# Fitting a minibinder to a Stutzerimonas lipoprotein

The binder covers a surface made of a helix bearing methionine, tyrosine and arginine side chains, a nearby strand, and adjoining loops. The target is a J517_1871 family lipoprotein from the Stutzerimonas stutzeri group.

Target: MRALNGFSAVLLAGSLTACGSHDMYSDMRHNDFPNIRAVAPPAAMVGTWTGSMGPYLATLRLEPSGSGLLCSSWNGRDTVARAKYDGQQIRAQDGSRLDVVRIDSDAMEVSAPYYGGADYMLRRDDALGEAAIYCAQQLK

Starting binder, 63 residues: DKEYKEEFKKEALKVFNELVEKGLVDEKKREELLKSLENDVPDIFEDFKEGVAIFLKTVLFKI

Co-folded model of the target and the binder:
Amino acid sequence: MRALNGFSAVLLAGSLTACGSHDMYSDMRHNDFPNIRAVAPPAAMVGTWTGSMGPYLATLRLEPSGSGLLCSSWNGRDTVARAKYDGQQIRAQDGSRLDVVRIDSDAMEVSAPYYGGADYMLRRDDALGEAAIYCAQQLK
Amino acid sequence: DKEYKEEFKKEALKVFNELVEKGLVDEKKREELLKSLENDVPDIFEDFKEGVAIFLKTVLFKI
């Protein structure tokens, strides 16, 4: 008679394990950013992109090499980190990931592959006119 | 709560040390982190570990 007292814990652990392969805490602790090889993105992805990502206003700059910066700002919580396009995802120095779902002439749809994450629409913003003040300053 | 804040500090420093060991964050950031942990620890997060990650992201990743 073992593990009967762990029934609820097993369900919770199963939930977390099944859904939590990409959570922000785990990605930060198991961060592999130095070993990620930046890959040249499609030409349409190169440039600067701004949009809301939950409470944050985010701006992404991608260079032809696939290297870039991901900046976000909310209520005095400002971050900027190096970013790399790896052929499928935008990977950030803090361990964050965004799937690139769709790209067209003036919009990029990305998806946060985390529990509670969502799809976000970024708009081309090469002049940084839509970026948060912090991000316009850091990315200019 | 004081006990919550001490556990938050402990976990944040643990993860910080891991990031420094991997070369992802400069040891020089320790003093900034300690100052932020003294002054700016949020009182409530729904998820303790996610809260630690968000906090570290905002303190450590400023180029």

Every structure and outcome here reflects a computed view of the interface, not a laboratory measurement. Each mutant is made from the best design so far and compared with it. Residues are the binder's unless assigned to the target.

## The target's helix and neighbouring strand

Q: Does L24Y with K57Q make the binder bind better?

A: No, predicted binding is worse. L24 rests against target N31 and P34, while K57 touches target T79 and forms a salt bridge with target D94. Losing that charge pair may matter, but the mutant cannot be placed reliably.

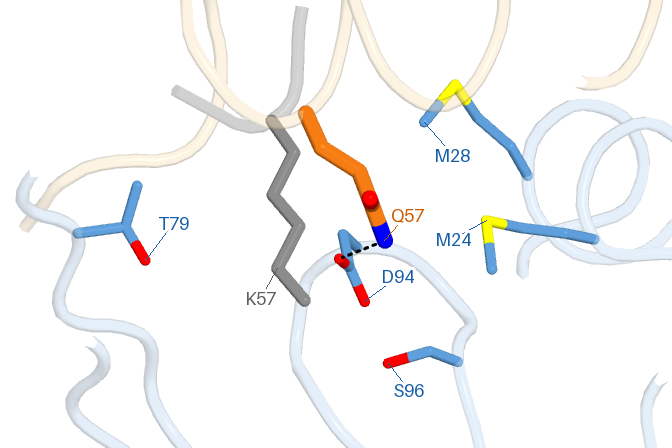
K57Q near target T79 and D94, with the old side chain gray, the new one orange and target residues blue. The close-ups each come from a single predicted structure, whose polar contacts are dashed; only those that persist from model to model count as bonds in the text.

Q: How does binding shift, if at all, with F61Y and K62A?

A: It is predicted to shift downward. Loop residue F61 hydrogen-bonds backbone to backbone with target V80 and lies against target Q93 and D94, whereas K62 only grazes the surface. The added hydroxyl may fit poorly, though the new pose is uncertain.

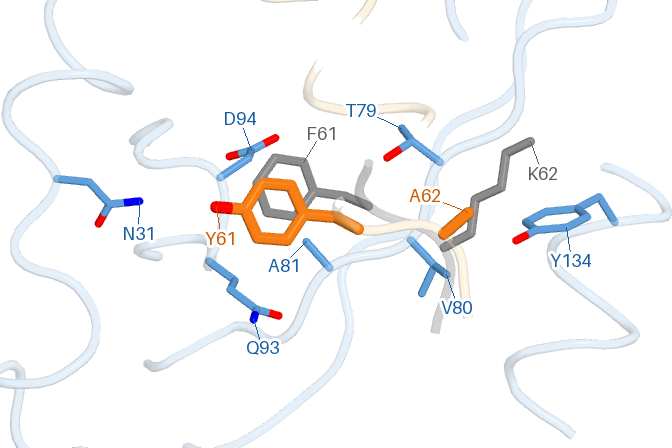
F61Y and K62A near target V80, Q93 and D94.

Q: Suppose I order L19N with A53P. Should I expect better or worse binding?

A: Far worse, by prediction, with no dependable pose. L19 in helix 1 contacts target M28, and A53 in helix 3 nestles against target M24, Y25 and M28. Asparagine makes this greasy patch more polar, and proline may distort the helix.

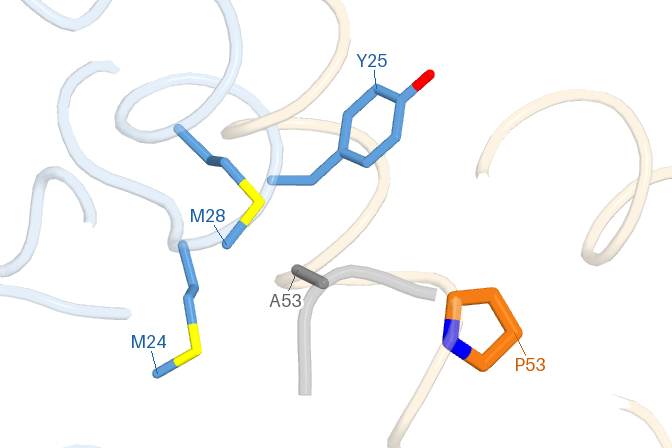
A53P near target M24, Y25 and M28.

Q: Do K57Q and I63W improve binding?

A: No, computed binding drops. Q57 still reaches target D94, but a hydrogen bond replaces the salt bridge. I63 lies across target V80, A81 and R82, of which the larger tryptophan keeps only V80. Either loss could be responsible.

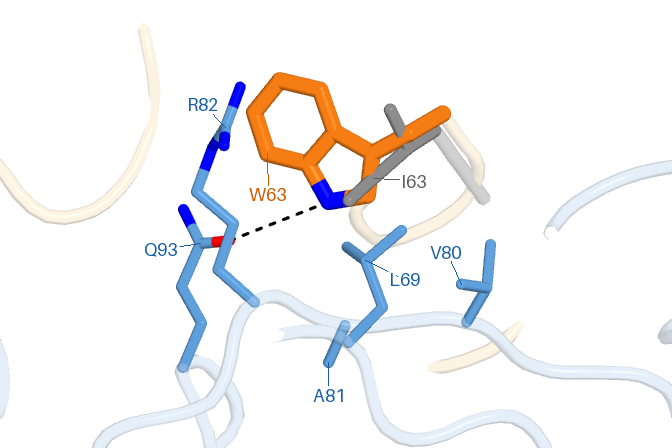
I63W near target V80, A81 and R82.

Q: Can you tell me how binding responds to E11Y and E18Q?

A: Predicted binding falls steeply. In helix 1, E11 hydrogen-bonds to target Y25 and E18 forms a salt bridge with target R29. Removing both acids plausibly weakens these polar anchors, although no trustworthy pose shows how.

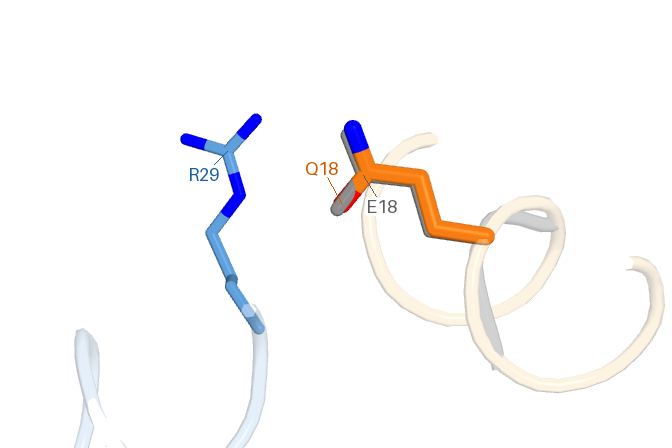
E18Q near target R29.

Q: I am considering L56M. Does it bind better or worse?

A: Worse, in the prediction. L56 in helix 3 presses on target M28. Methionine is also hydrophobic, so leucine's branched, less flexible shape may be what counts. The mutant's placement is too uncertain to confirm this.

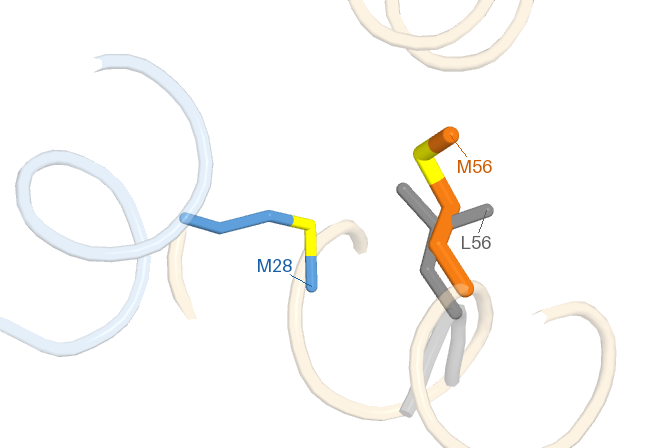
L56M near target M28.

Q: Does L19N with A53G strengthen binding?

A: No, modelled binding is much weaker, and the pose is unresolved. Both original side chains touch target M28. Glycine removes alanine's methyl group and tends to loosen helices, but the polar N19 could equally explain the result.

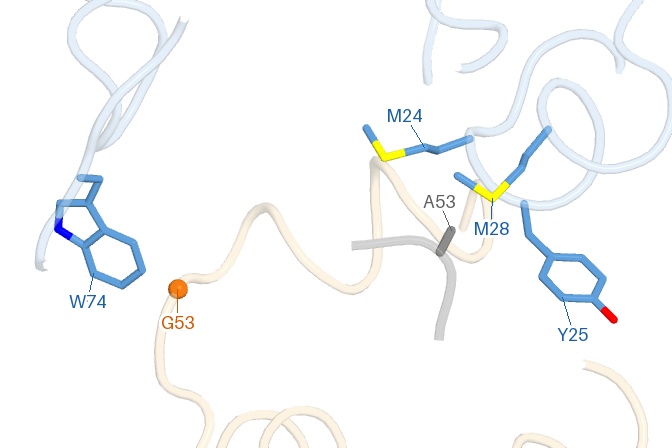
A53G near target M24, Y25 and M28.

Q: What happens to binding with V15T and L19F?

A: It is predicted to drop sharply. V15 sits against target Y25, M28 and R29, a helical turn from L19. Threonine adds a hydroxyl there and phenylalanine adds bulk. Either might spoil the fit, but no clear pose emerges.

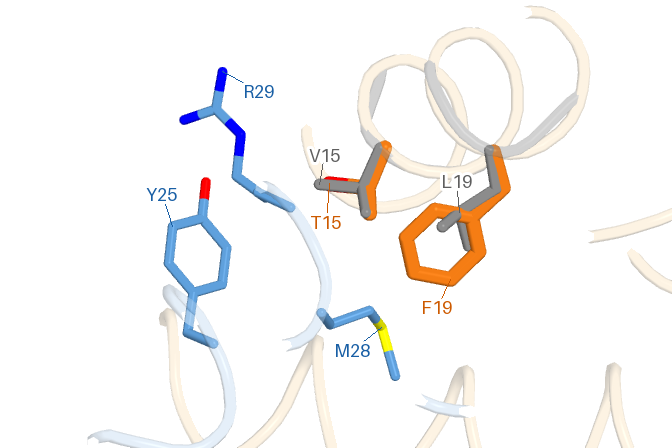
V15T and L19F near target Y25, M28 and R29.

Q: If I order L19W with F61V, does it bind better or worse?

A: Much worse, as computed, with no settled placement. Tryptophan may crowd target M28, while valine may be too short to replace the F61 ring against target Q93 and D94.

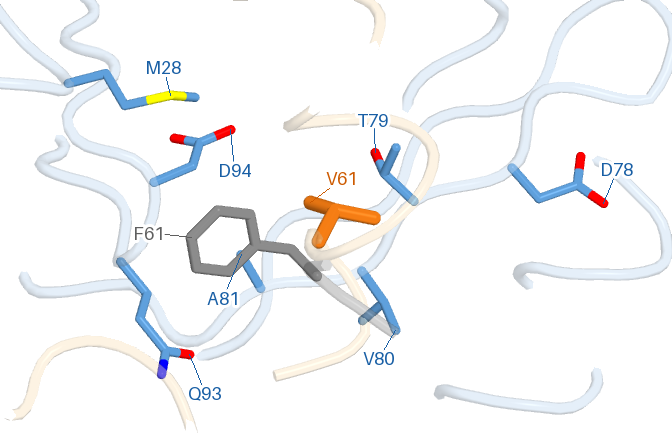
F61V near target V80, Q93 and D94.

Q: Do A53F and T58S help binding?

A: No, predicted binding is far weaker, and the new contacts are unknown. T58 only brushes target R77, D78 and T79, so the likelier cause is a large ring in alanine's place against the target's helix.

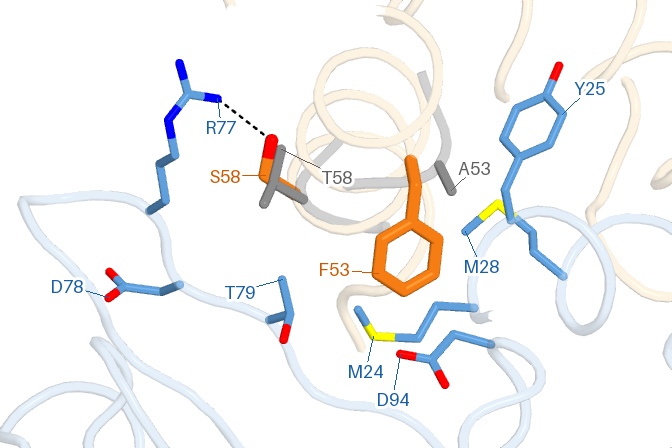
A53F and T58S near target M24, M28, R77 and T79.

Q: How does binding move, if at all, with A53I and I63H?

A: It moves far downward in the prediction, leaving no reliable pose. Branched isoleucine may overfill the space at target M24, Y25 and M28, and histidine offers target V80 and A81 a less hydrophobic partner.

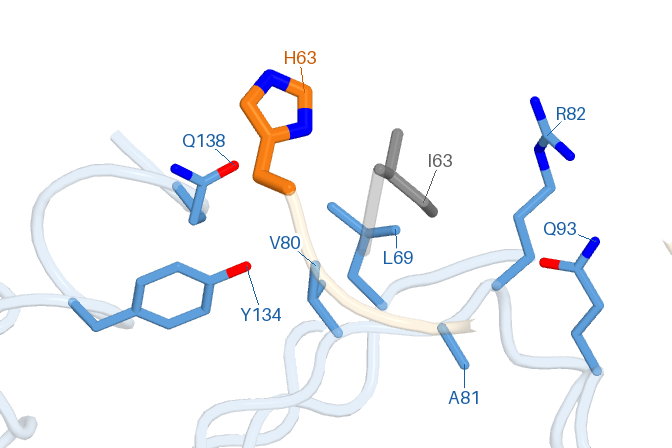
I63H near target V80, A81 and R82.

Q: I am weighing E11P with L19V. How does it compare with the best design so far?

A: It is expected to bind far worse, and its pose is undetermined. Proline cannot make E11's hydrogen bond to target Y25 and may bend helix 1. Valine may fall short of target M28. The starting binder remains the best design so far.

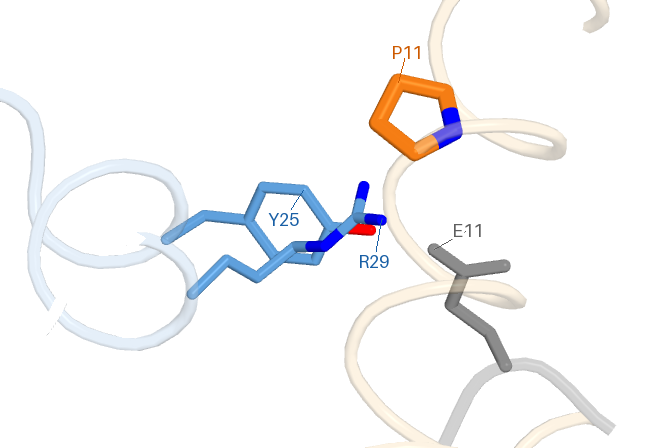
E11P near target Y25 and R29.

## Helix 3 and the binder's tail

Q: Does K62R make the binder bind better?

A: No, predicted binding stays about the same, and K62 is retained. Both side chains skim target D78, V80 and Y134, consistent with a peripheral site where one positive residue can replace another.

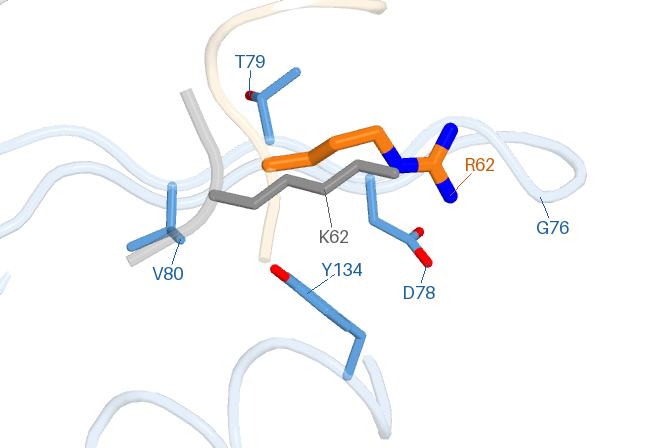
K62R near target D78, V80 and Y134.

Q: How does binding shift, if at all, with I54E?

A: It is predicted to shift upward, and the mutation is carried forward. Isoleucine hardly reaches target Y56, whereas glutamate hydrogen-bonds to it and touches target F7. A carboxylate is a natural partner for a tyrosine hydroxyl. Nearby, E50 gains packing against target M24 and hydrogen bonds to the backbone of target M24 and Y25, so some benefit may be indirect.

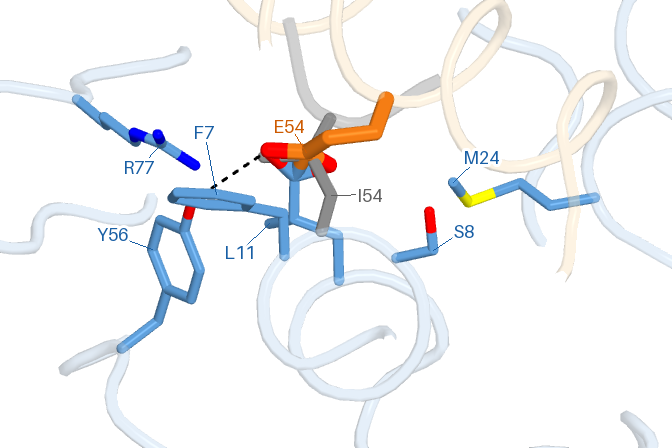
I54E near target F7 and Y56.

Q: Suppose I order T58V with I63N. Should I expect better or worse binding?

A: Far better, by prediction, and both mutations join I54E. Where threonine makes only glancing contact, V58 settles against target R77 and T79. N63 keeps the contact with target V80 and adds hydrogen bonds to target Q138 and, through its own backbone, target Y134. F61 also gains contact with target A81. Closer packing and polar anchoring of the tail may both contribute.

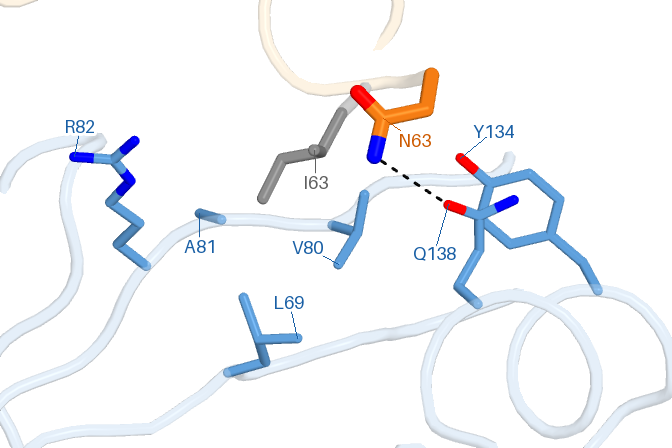
I63N near target V80, Y134 and Q138.

## Along the target's helix and the loop beyond

Q: Does K22V improve binding?

A: No, modelled binding is far worse. K22 hydrogen-bonds to the backbone of target R29. Valine's side chain cannot, and merely grazes target N31 and P34. The binder shifts, E50 loses part of its hold on target M24 and Y25, and A53 leaves target M28. The lysine therefore seems to help position the whole binder.

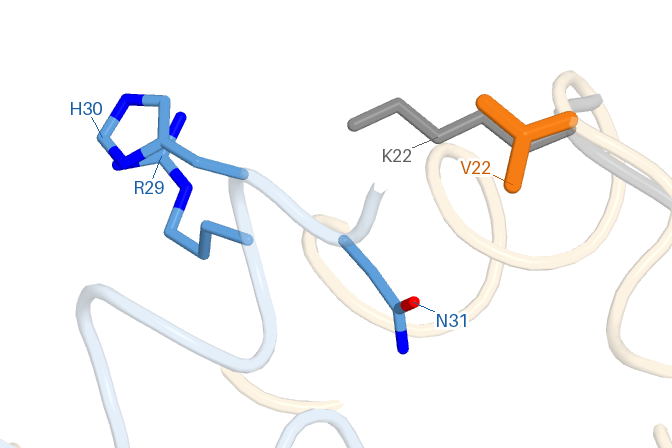
K22V near target R29, H30 and N31.

Q: Can you tell me how binding responds to L24I and D26P?

A: Predicted binding rises, and both mutations are kept. I24 preserves the contacts with target N31 and P34 and its backbone hydrogen bond to target Q93, while trading packing against target F33 for Q93. K57 gains a hydrogen bond to target Y115 and stops resting on target D94. Position 26 has no lasting target contact before or after, though proline might stiffen the loop. Neither mutation can be credited alone.

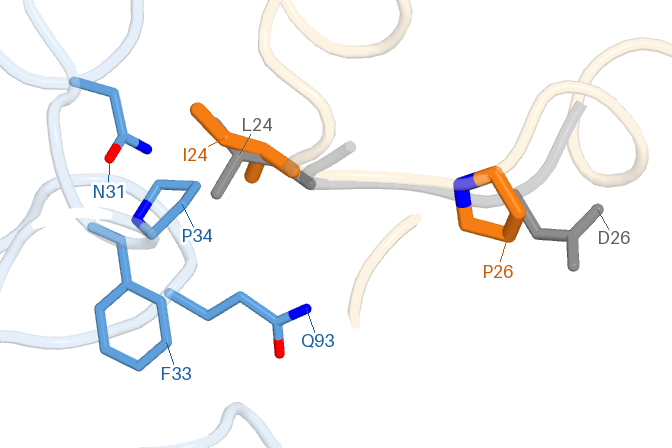
L24I and D26P near target N31, F33, P34 and Q93.

Q: I am considering E11Q with V15D. Does it bind better or worse?

A: Much worse, as computed, with no credible pose. Glutamine could in principle keep E11's hydrogen bond to target Y25. Aspartate seems more disruptive, placing a charge where valine meets target Y25 and M28, but the effects are not separated.

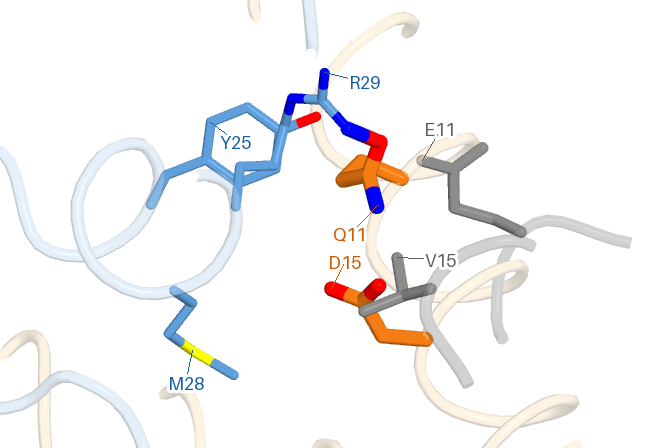
V15D and E11Q near target Y25, M28 and R29.

Q: Do K49E and K62A strengthen binding?

A: No, predicted binding falls greatly. E49 still lies against target Y25, and A62 remains peripheral. E11 gains a salt bridge with target R29, but E50, A53 and E54 lose packing against target D23, M24 and Y56, respectively. The local contacts explain little; added negative charge may unsettle helix 3.

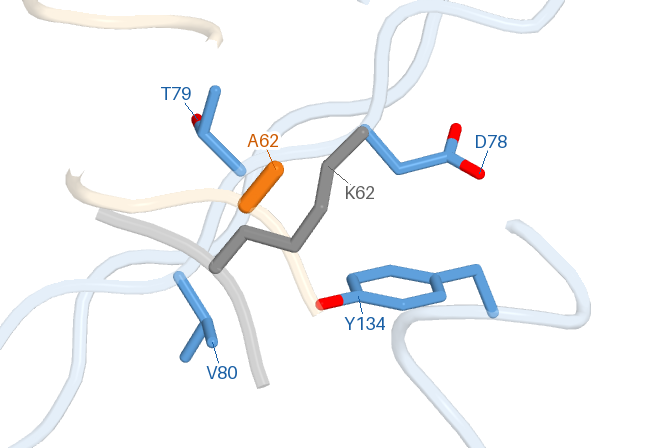
K62A near target D78, T79 and Y134.

## The whole interface

The best design overall carries L24I, D26P, I54E, T58V and I63N. It is predicted to bind far better than the start, with a confidently modelled interface.

Final binder: DKEYKEEFKKEALKVFNELVEKGIVPEKKREELLKSLENDVPDIFEDFKEGVAEFLKVVLFKN

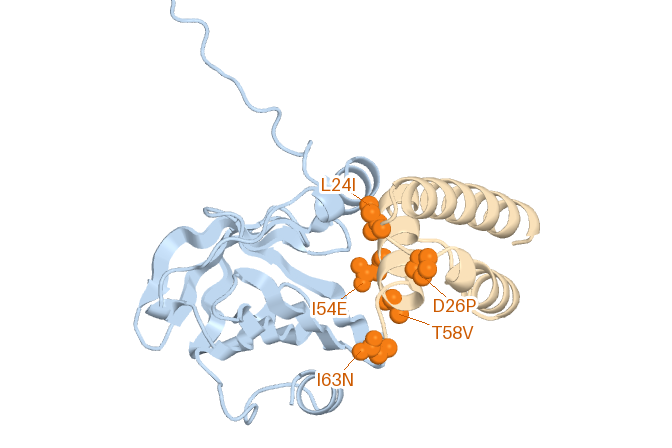
The final complex, with the target pale blue, the binder pale orange and side chains that differ from the start as orange spheres.

The predictions favor a closely fitted hydrophobic patch around target M28, made of V15, L19, a small A53 and L56. Around it they favor polar anchors: E11 to target Y25, E18 and K22 to target R29, E50 to the backbone of the target's helix, and E54 to target Y56.

Along the strand and loops, they favor hydrophobic I24, V58 and F61, a long, positive K57, and a hydrogen-bonding N63 facing target Y134 and Q138. Position 62 accepts lysine or arginine.

They argue against resizing the central hydrophobic residues or making them polar, putting proline in the contacting helices, removing K22's hydrogen bond, and reversing K49's charge. Most of this evidence comes from paired mutations; only positions 22, 54, 56 and 62 are tested alone.